# Antibody substitutions against a seed plant L18e/L15P domain protein

The target was a ribosomal protein L18e/L15P domain-containing protein from Spermatophyta.

Target sequence: MSLTKRYVLKLFFSLKYITANVVDRNNGRIVSSASSVEAALKHGFECNRTCNAKAAAVVGEVLAMRIKVEGVPQIHCNVKKELDKGLKNHTKIWALITALRNGGIKIVDDSVL

Starting antibody Fv, numbered sequentially along each chain: VH: EVQLVESGGGLVQPGGSLRLSCAASGFDFDDDNFHWVRQAPGKGLEWVASIDLDLEETYYADSVKGRFTISADTSKNTAYLQMNSLRAEDTAVYYCARKDGDFPTYSFAYWGQGTLVTVSS VL: DIQMTQSPSSLSASVGDRVTITCRASQSGIINLAWYQQKPGKAPKLLIYSFSILESGVPSRFSGSRSGTDFTLTISSLQPEDFATYYCQQVNSLSPITFGQGTKVEIK

In silico complex, binder last:
Amino acid sequence: MSLTKRYVLKLFFSLKYITANVVDRNNGRIVSSASSVEAALKHGFECNRTCNAKAAAVVGEVLAMRIKVEGVPQIHCNVKKELDKGLKNHTKIWALITALRNGGIKIVDDSVL
Amino acid sequence: EVQLVESGGGLVQPGGSLRLSCAASGFDFDDDNFHWVRQAPGKGLEWVASIDLDLEETYYADSVKGRFTISADTSKNTAYLQMNSLRAEDTAVYYCARKDGDFPTYSFAYWGQGTLVTVSS
Amino acid sequence: DIQMTQSPSSLSASVGDRVTITCRASQSGIINLAWYQQKPGKAPKLLIYSFSILESGVPSRFSGSRSGTDFTLTISSLQPEDFATYYCQQVNSLSPITFGQGTKVEIK
């Protein structure tokens, strides 16, 4: 019985967007989400800059606020698995995670010993 | 080059069991998820089951919960649907489906050809 | 528990017509809506995901839009290859996934 990993961070990177979802494993619900192409965020980016490391940091800042509103106590992420998807996302992954932590979110990296 | 191929369909009696397979090729399997969607003759699409390999979780439609089990073997790039206690209303073409890895939610970009399951006396 | 009600259940149209198909969700909070095309004896084909984004290789005459809990697929100028059944699909969470009941587009 693994009740300690209830909320899981999932990251999605494409050439055009960055999306981060917090999933409740108990029921499969996405309880918080942020994306660089949301109407509310899109106007703050320069043209074609919705998928760089600066965009990743903004997504992380917004997600941190939304996680706190939802009252989620901590989130889990397998950071090594995200990094292993490709080197092109390494800077974006760390920018997003750093922004979450700077926003006061407890992140458990499931890939650390 | 991306393909999904279902197999294992056939005729089975009510109360019987059947195991469907979905062989995947041309995918990066590590990020992936598998879904089963069925279509009864002359009817619409009905989601059946999903497995998310990142979350290590499975999800089922209420109509099959407790009777069907979805699983995957990543070493073989294959997903399975074990169907037990089959009923006449389970008669359908069963499709295997997957999302594109870039999609943040389950929109199915890839579909197999389907395999027919007939539950009849 | 979100139901998707598709309308109409069928329609007849001529080549060149503008065709509109609607899905209505029973609840708000839809995270994703996709549209599929299915021809007899074939698997469904993804047309649109994330409400309005065209899948690669889908002609620009297809478009998707959203107004509240109403979601619309529009074919601006119907072509002979567009006669098919169309399904909407919502994902409010990773489970359950719900399809509309389908709309059959027939040649007049």
């Amino acid at each position: 019985m693994s009740l300690t990993k209830r909320y899981v961070l999932k990251l999605f990177f494409s050439l055009k967007y960055i999306t981060a979802n917090v999933v409740d494993r108990n029921n499969g619900r996405i309880v918080s989400s942020a994306s660089s192409v949301e109407a509310a965020l899109k106007h703050g980016f320069e043209c074609n800059r919705t998928c760089n490391a600066k965009a990743a940091a903004v997504v992380g800042e917004v997600l941190a606020m939304r996680i706190k509103v939802e009252g989620v106590p901590q989130i889990h992420c397998n950071v090594k698995k995200e990094l292993d998807k490709g080197l092109k996302n390494h800077t974006k992954i760390w920018a997003l995670i750093t922004a979450l932590r700077n926003g006061g979110i407890k992140i458990v990296d499931d890939s650390v010993l | 080059e991306v393909q999904l191929v279902e197999s294992g369909g056939g005729l089975v009696q009510p109360g019987g069991s059947l195991r469907l397979s979905c062989a995947a090729s041309g995918f990066d399997f590590d990020d992936d998820n598998f879904h089963w969607v069925r279509q009864a003759p002359g009817k619409g699409l009905e989601w059946v089951a999903s497995i998310d390999l990142d979350l290590e979780e499975t999800y089922y439609a209420d109509s099959v919960k407790g009777r069907f089990t979805i699983s995957a073997d990543t070493s073989k790039n294959t997903a399975y649907l074990q169907m037990n206690s089959l009923r006449a209303e389970d008669t359908a073409v069963y499709y295997c489906a997957r999302k594109d890895g870039d999609f943040p939610t389950y929109s199915f970009a890839y579909w197999g050809q389907g395999t027919l399951v007939t539950v009849s006396s | 528990d979100i139901q998707m009600t598709q309308s109409p259940s069928s329609l007849s149209a001529s080549v060149g017509d503008r065709v509109t198909i609607t899905c209505r969700a029973s609840q708000s909070g839809i995270i994703n809506l996709a549209w599929y095309q299915q021809k007899p004896g074939k698997a469904p084909k993804l047309l649109i995901y994330s409400f309005s984004i065209l899948e690669s290789g889908v002609p620009s005459r297809f478009s998707g839009s959203r107004s509240g809990t109403d979601f619309t697929l529009t074919i601006s100028s119907l072509q002979p290859e567009d006669f098919a059944t169309y399904y909407c699909q919502q994902v409010n969470s990773l489970s359950p996934i719900t399809f509309g009941q389908g709309t059959k587009v027939e040649i007049k």

All structures and binding outcomes here are computed predictions, with no experiments behind them.

## CDR-H2 and its neighbours

With heavy Glu57→Gln, predicted affinity was higher than that of the starting design. The glutamate, in CDR-H2, had formed a salt bridge with target Arg25. Glutamine still packed against that arginine but hydrogen-bonded to its backbone instead, perhaps because an amide can donate a hydrogen bond where a carboxylate cannot. Heavy Tyr59 also gained a bond to that backbone, and heavy Leu55 settled against target Val23 and Arg25. Gln57 was carried forward.

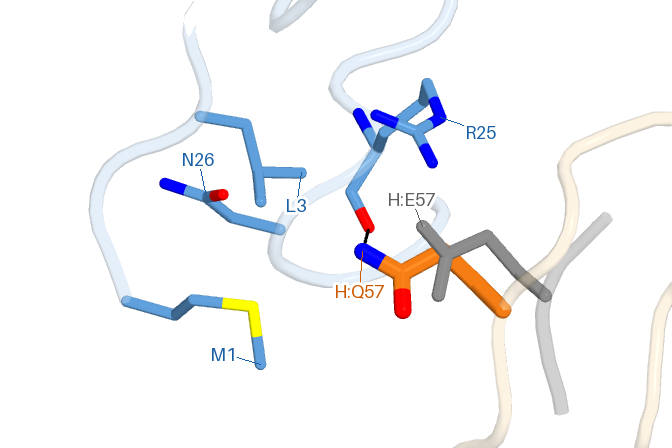
Heavy Glu57→Gln beside target Arg25 and Asn26, with the old side chain gray, the new one orange and target residues blue. In every panel, a dashed line is a polar contact in that particular model; the text goes by what most predictions agree on, which may be fewer bonds.

Heavy Leu55→Ile + heavy Pro104→Ser + light Ile31→Val + light Leu94→Phe was predicted to reduce affinity sharply, and produced no reliable pose. All four original residues had touched the target: Leu55 at Val8, Val23 and Arg25, Pro104 at Phe12 and Thr19, Ile31 at Ile30, and Leu94 at Gly28. Reshaping so many nonpolar contacts may have spoiled the fit, though no single substitution could be blamed.

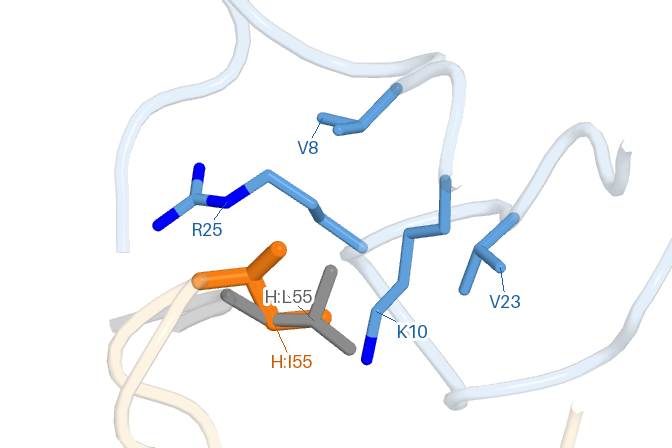
Heavy Leu55→Ile with target Val8, Lys10, Val23 and Arg25.

Under heavy Asp54→Trp + heavy Leu55→Asp, modelled affinity fell steeply. Asp54 had paired with target Lys10 and Lys81, which tryptophan cannot do through charge, and aspartate put a charge where leucine had covered two target valines. Either could have mattered, but the model found no dependable arrangement to inspect.

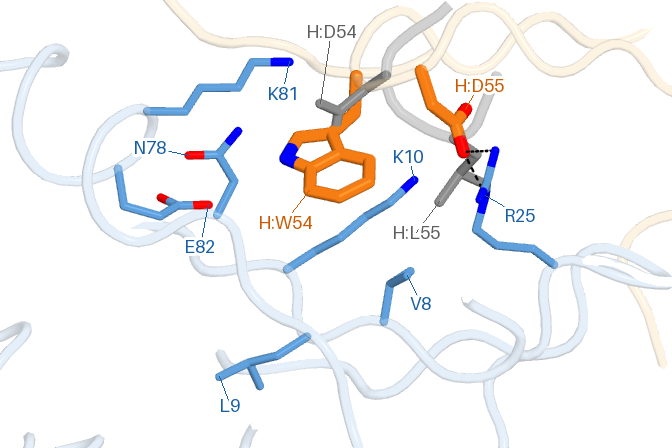
Heavy Asp54→Trp + heavy Leu55→Asp near target Val8, Lys10, Arg25 and Lys81.

## CDR-H3 and CDR-L3 along the target strand

Heavy Lys99→Arg + heavy Phe103→Tyr + heavy Ser107→Glu + light Asn92→Leu was expected to strengthen binding. Light Asn92 had only grazed target Arg29 and Ile30, whereas leucine packed against Ile30 and made a backbone-to-backbone hydrogen bond with it. Heavy Tyr106 also came to rest on target Gly28 and Ile30, bonding to the Gly28 backbone.

The heavy substitutions showed little direct benefit. Arg99 sat near the like charge of target Lys10, Tyr103 only brushed target Phe12 as phenylalanine had, and Glu107 made no lasting contact. Heavy Asp52 lost its salt bridge to Lys10, and heavy Leu55 left target Val8. The contacts around Ile30 were a plausible source of the gain, but the credit belonged to the set, and all four substitutions were kept.

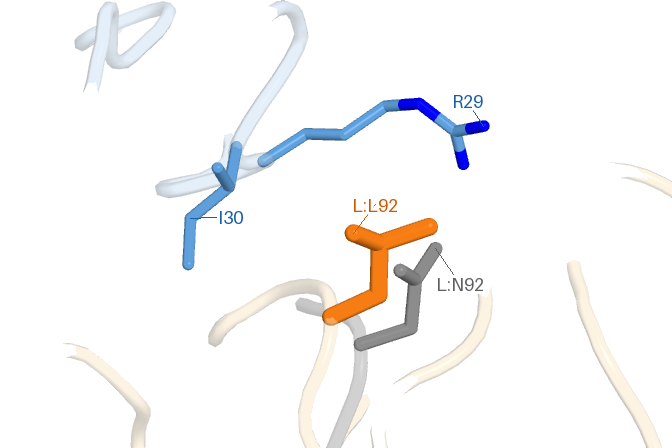
Light Asn92→Leu beside target Arg29 and Ile30.

In the model, light Ser93→Glu left the antibody about as good at binding as the best design so far. Glutamate preserved serine's packing on target Arg29 and added a salt bridge, while heavy Glu56 gained another with target Lys5. Such pairs may barely repay the cost of shedding water. Ser93 stayed.

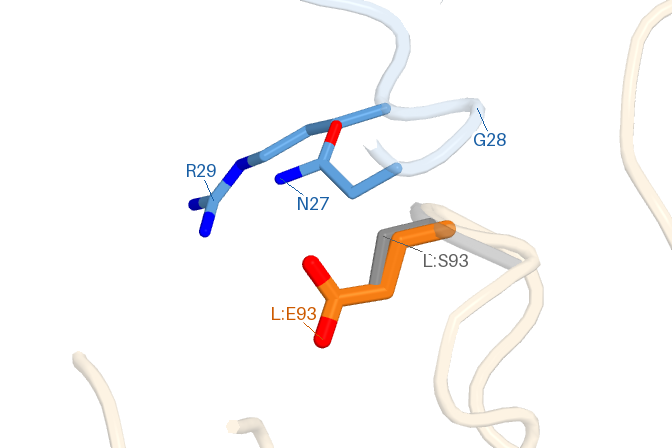
Light Ser93→Glu with target Asn27, Gly28 and Arg29.

## Contact loops and the residues behind them

After heavy Asp31→Trp + heavy Leu55→Glu + heavy Tyr59→Thr + heavy Pro104→Val, the antibody was predicted to hold on far more loosely, with no trustworthy pose. Asp31 had no steady contact, but Leu55 and Tyr59 had both engaged the stretch around target Arg25. Pro104 had packed on target Phe12 and Thr19 and bonded through its backbone to Asn21. Added charge, a shorter side chain and a lost proline ring were all possible causes.

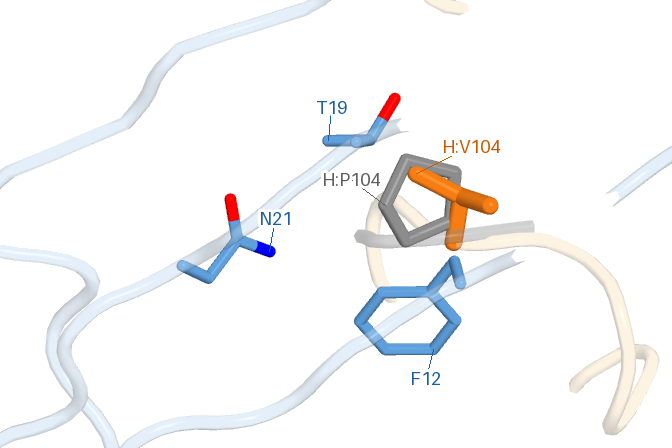
Heavy Pro104→Val, with the variant laid onto the earlier pose, near target Phe12, Thr19 and Asn21.

The computed affinity of light Glu55→Gln + light Ile97→Trp was much lower than that of the best design so far. Neither position held a steady target contact before or after. Yet the pose shifted, taking heavy Tyr106 off target Gly28 and light Ser93 off target Arg29, while heavy Asp52 regained its bridge to target Lys10. The effect was presumably indirect, perhaps from tryptophan crowding the loops.

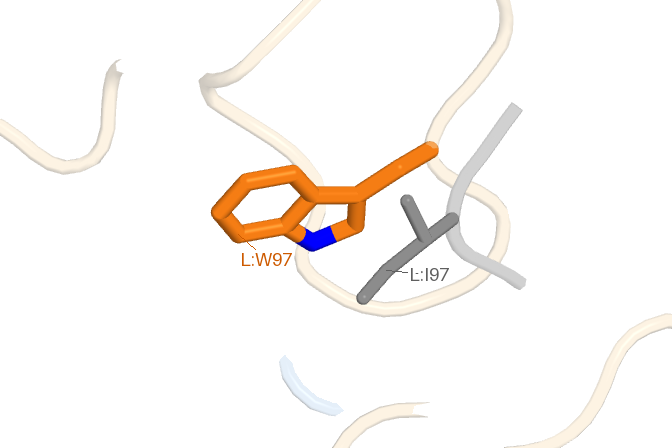
Light Ile97→Trp, with no target residue close enough to draw.

Heavy Asp54→Glu + heavy Leu55→Phe + heavy Tyr106→Trp + light Ser95→Thr came out as strongly affinity-reducing in the prediction, and could not be placed with confidence. Each substitution kept similar chemistry but enlarged a contact residue. Among them, Tyr106 had bonded to the target Gly28 backbone, and Ser95 had paired backbones with target Asn27. Together they may have left too little room.

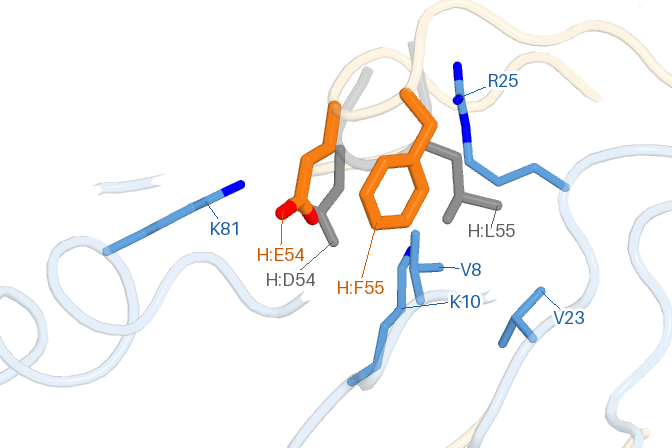
Heavy Leu55→Phe + heavy Asp54→Glu near target Lys10, Val23, Arg25 and Lys81.

Under heavy Phe29→Ser, predicted affinity dropped a long way. Neither side chain at this CDR-H1 position made steady target contact. The pose moved, and although heavy Asp52 and Leu55 gained contacts with target Lys10, these did not explain the result. Phenylalanine here usually packs inside the antibody, so its loss may have unsettled the loops.

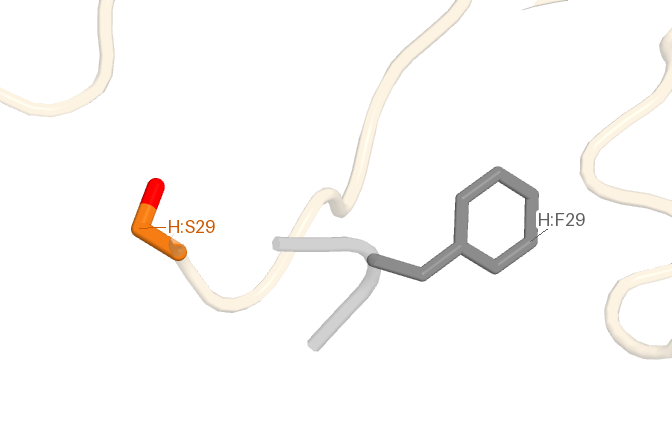
Heavy Phe29→Ser, with the old binder laid onto the new pose and no target residue close enough to draw.

## Around target Asn27 to Ile30

Light Leu94→Pro was expected to weaken binding greatly, and gave no credible pose. Leucine had packed on target Gly28 and formed a backbone-to-backbone hydrogen bond with target Asn27. Proline lacks a backbone NH and restricts loop shape, so it probably could not sustain that pairing.

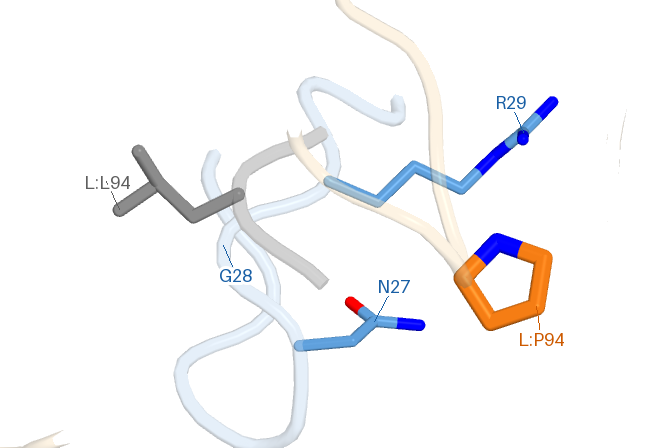
Light Leu94→Pro, with the variant laid onto the earlier pose, beside target Asn27, Gly28 and Arg29.

Heavy Tyr106→Arg appeared to leave the antibody much worse at binding in the model. Tyrosine had covered target Gly28 and Ile30 and bonded to the Gly28 backbone, while arginine found no stable contact. Heavy Pro104 also lost its bond to target Asn21. A flexible, charged side chain seemed a poor stand-in for a ring with a well-placed hydroxyl.

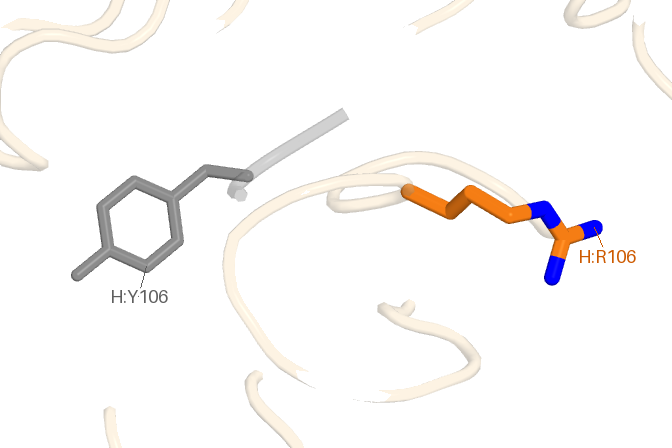
Heavy Tyr106→Arg, with the old binder laid onto the new pose and no target residue close enough to draw.

After heavy Arg99→Asp + heavy Gly101→Leu + light Ser93→Thr + light Ser95→Gln, the predicted grip was far looser. Asp99 removed the like-charge pairing with target Lys10, but neither it nor Leu101 made steady contact. In a shifted pose, light position 93 moved from target Arg29 to Val31, and position 95 gave up its bond to target Asn27. Light Leu92 and Leu94 lost their backbone bonds too, suggesting that CDR-L3 had slipped out of alignment.

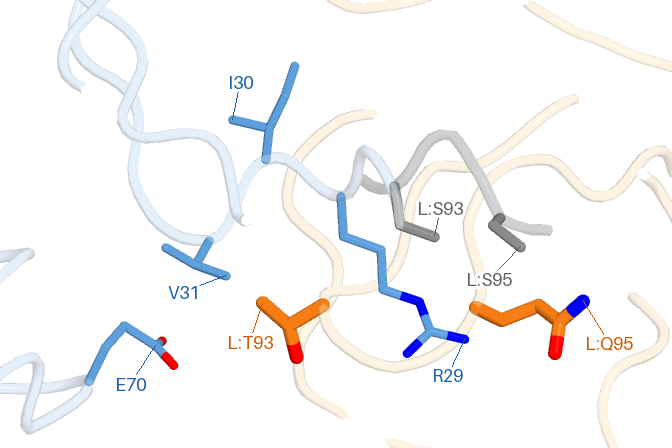
Light Ser93→Thr + light Ser95→Gln, with the old binder laid onto the new pose, near target Arg29, Ile30 and Val31.

## The heavy chain near target Lys81

Predicted affinity for heavy Asp31→Tyr + heavy Leu55→Tyr was lower than for the best design so far. Tyr31 reached target Lys81 and Lys85, where aspartate had no steady contact. Tyr55 packed on target Val8 and Arg25 and bonded to the Leu9 backbone, but lacked leucine's Val23 contact and Arg25 backbone bond. As the pose shifted, heavy Asp54 lost its Lys81 salt bridge and approached the like charge of target Glu82, and heavy Pro104 left target Phe12. The new contacts apparently did not make up for the old.

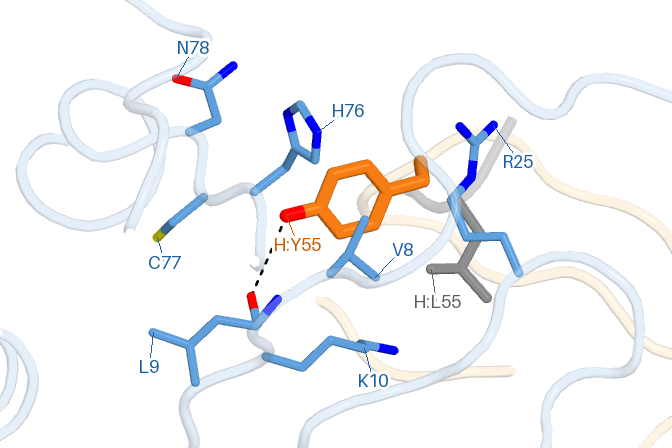
Heavy Leu55→Tyr near target Val8, Leu9, Lys10 and Arg25.

## Side chains facing target Gly28 and Ile30

Light Leu92→Ile + light Leu94→Ile was predicted to enhance affinity. Both positions retained their backbone bonds, to target Ile30 and Asn27 respectively, and Ile94 still packed on target Gly28. Light position 92 and heavy Thr105 actually lost packing on Ile30, so contacts did not account for the gain. Isoleucine's preference for extended backbones may have steadied the loop. Both substitutions were carried forward.

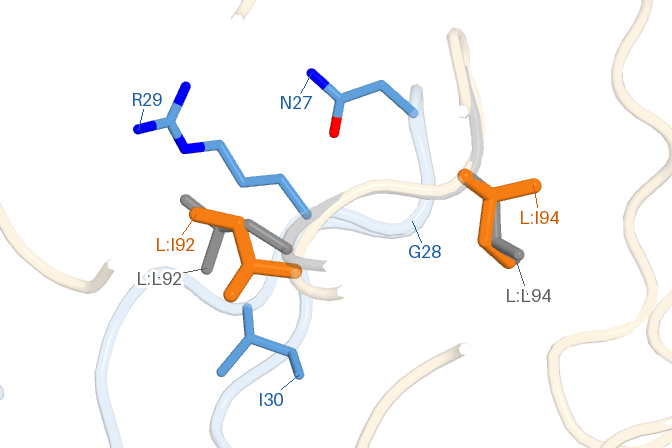
Light Leu92→Ile + light Leu94→Ile along target Asn27, Gly28, Arg29 and Ile30.

Under heavy Tyr106→Phe, computed affinity went down sharply. The ring still packed on target Ile30, but without the hydroxyl, both the hydrogen bond and the packing at target Gly28 disappeared. The pose shifted, and light Ser93 and Ile94 lost their bonds to target Asn27. Alongside the arginine result, this suggested that the hydroxyl helped position the wider interface.

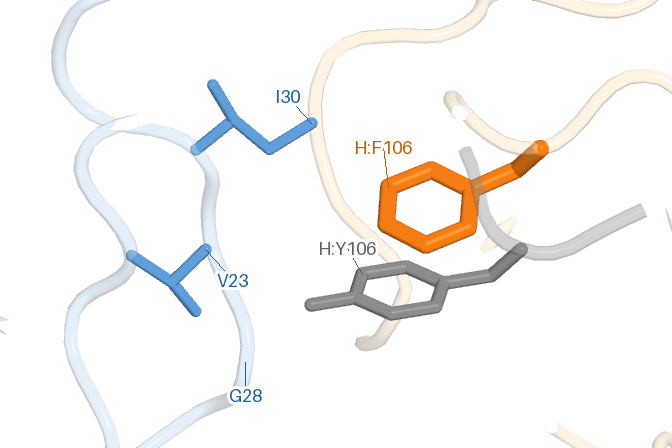
Heavy Tyr106→Phe with target Val23, Gly28 and Ile30.

## What this target wants from a binder

The best design overall combined heavy Gln57, Arg99, Tyr103 and Glu107 with light Ile92 and Ile94. It was predicted to bind far better than the start, with moderate confidence in the interface.

Final sequence: VH: EVQLVESGGGLVQPGGSLRLSCAASGFDFDDDNFHWVRQAPGKGLEWVASIDLDLEQTYYADSVKGRFTISADTSKNTAYLQMNSLRAEDTAVYYCARRDGDYPTYEFAYWGQGTLVTVSS VL: DIQMTQSPSSLSASVGDRVTITCRASQSGIINLAWYQQKPGKAPKLLIYSFSILESGVPSRFSGSRSGTDFTLTISSLQPEDFATYYCQQVISISPITFGQGTKVEIK

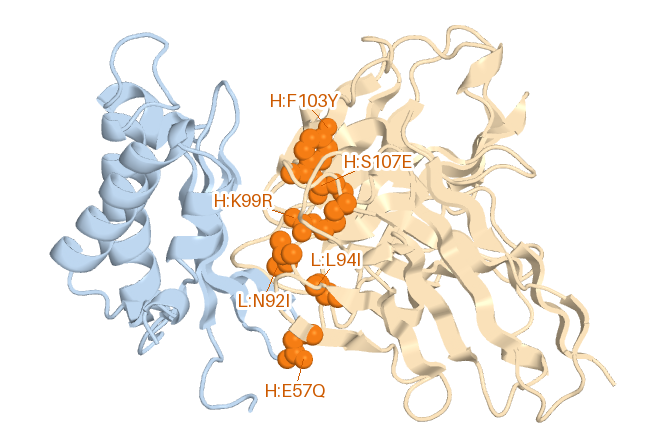
The final complex, with the target pale blue, the binder pale orange and side chains that differ from the start as orange spheres.

The predictions favored hydrogen bonds to the target backbone from Arg25 to Ile30. Heavy Gln57 and Tyr59 supplied them at Arg25, heavy Tyr106 at Gly28, and light positions 92 to 95 at Asn27 and Ile30. That meant a neutral amide at heavy 57, tyrosine specifically at heavy 106, and isoleucines at light 92 and 94, with serines retained at 93 and 95.

The models also favored keeping heavy Asp54 against target Lys10 and Lys81, heavy Leu55 on target Val23, and heavy Pro104 on target Phe12 and Thr19, although these were only ever changed alongside other residues.

They argued against proline at light 94 and against replacing heavy Phe29 with serine, even though it lay outside the interface. Extra salt bridges were a poor guide: the one from light Glu93 brought no predicted gain, and the one from heavy Asp52 repeatedly returned in variants predicted to bind more weakly.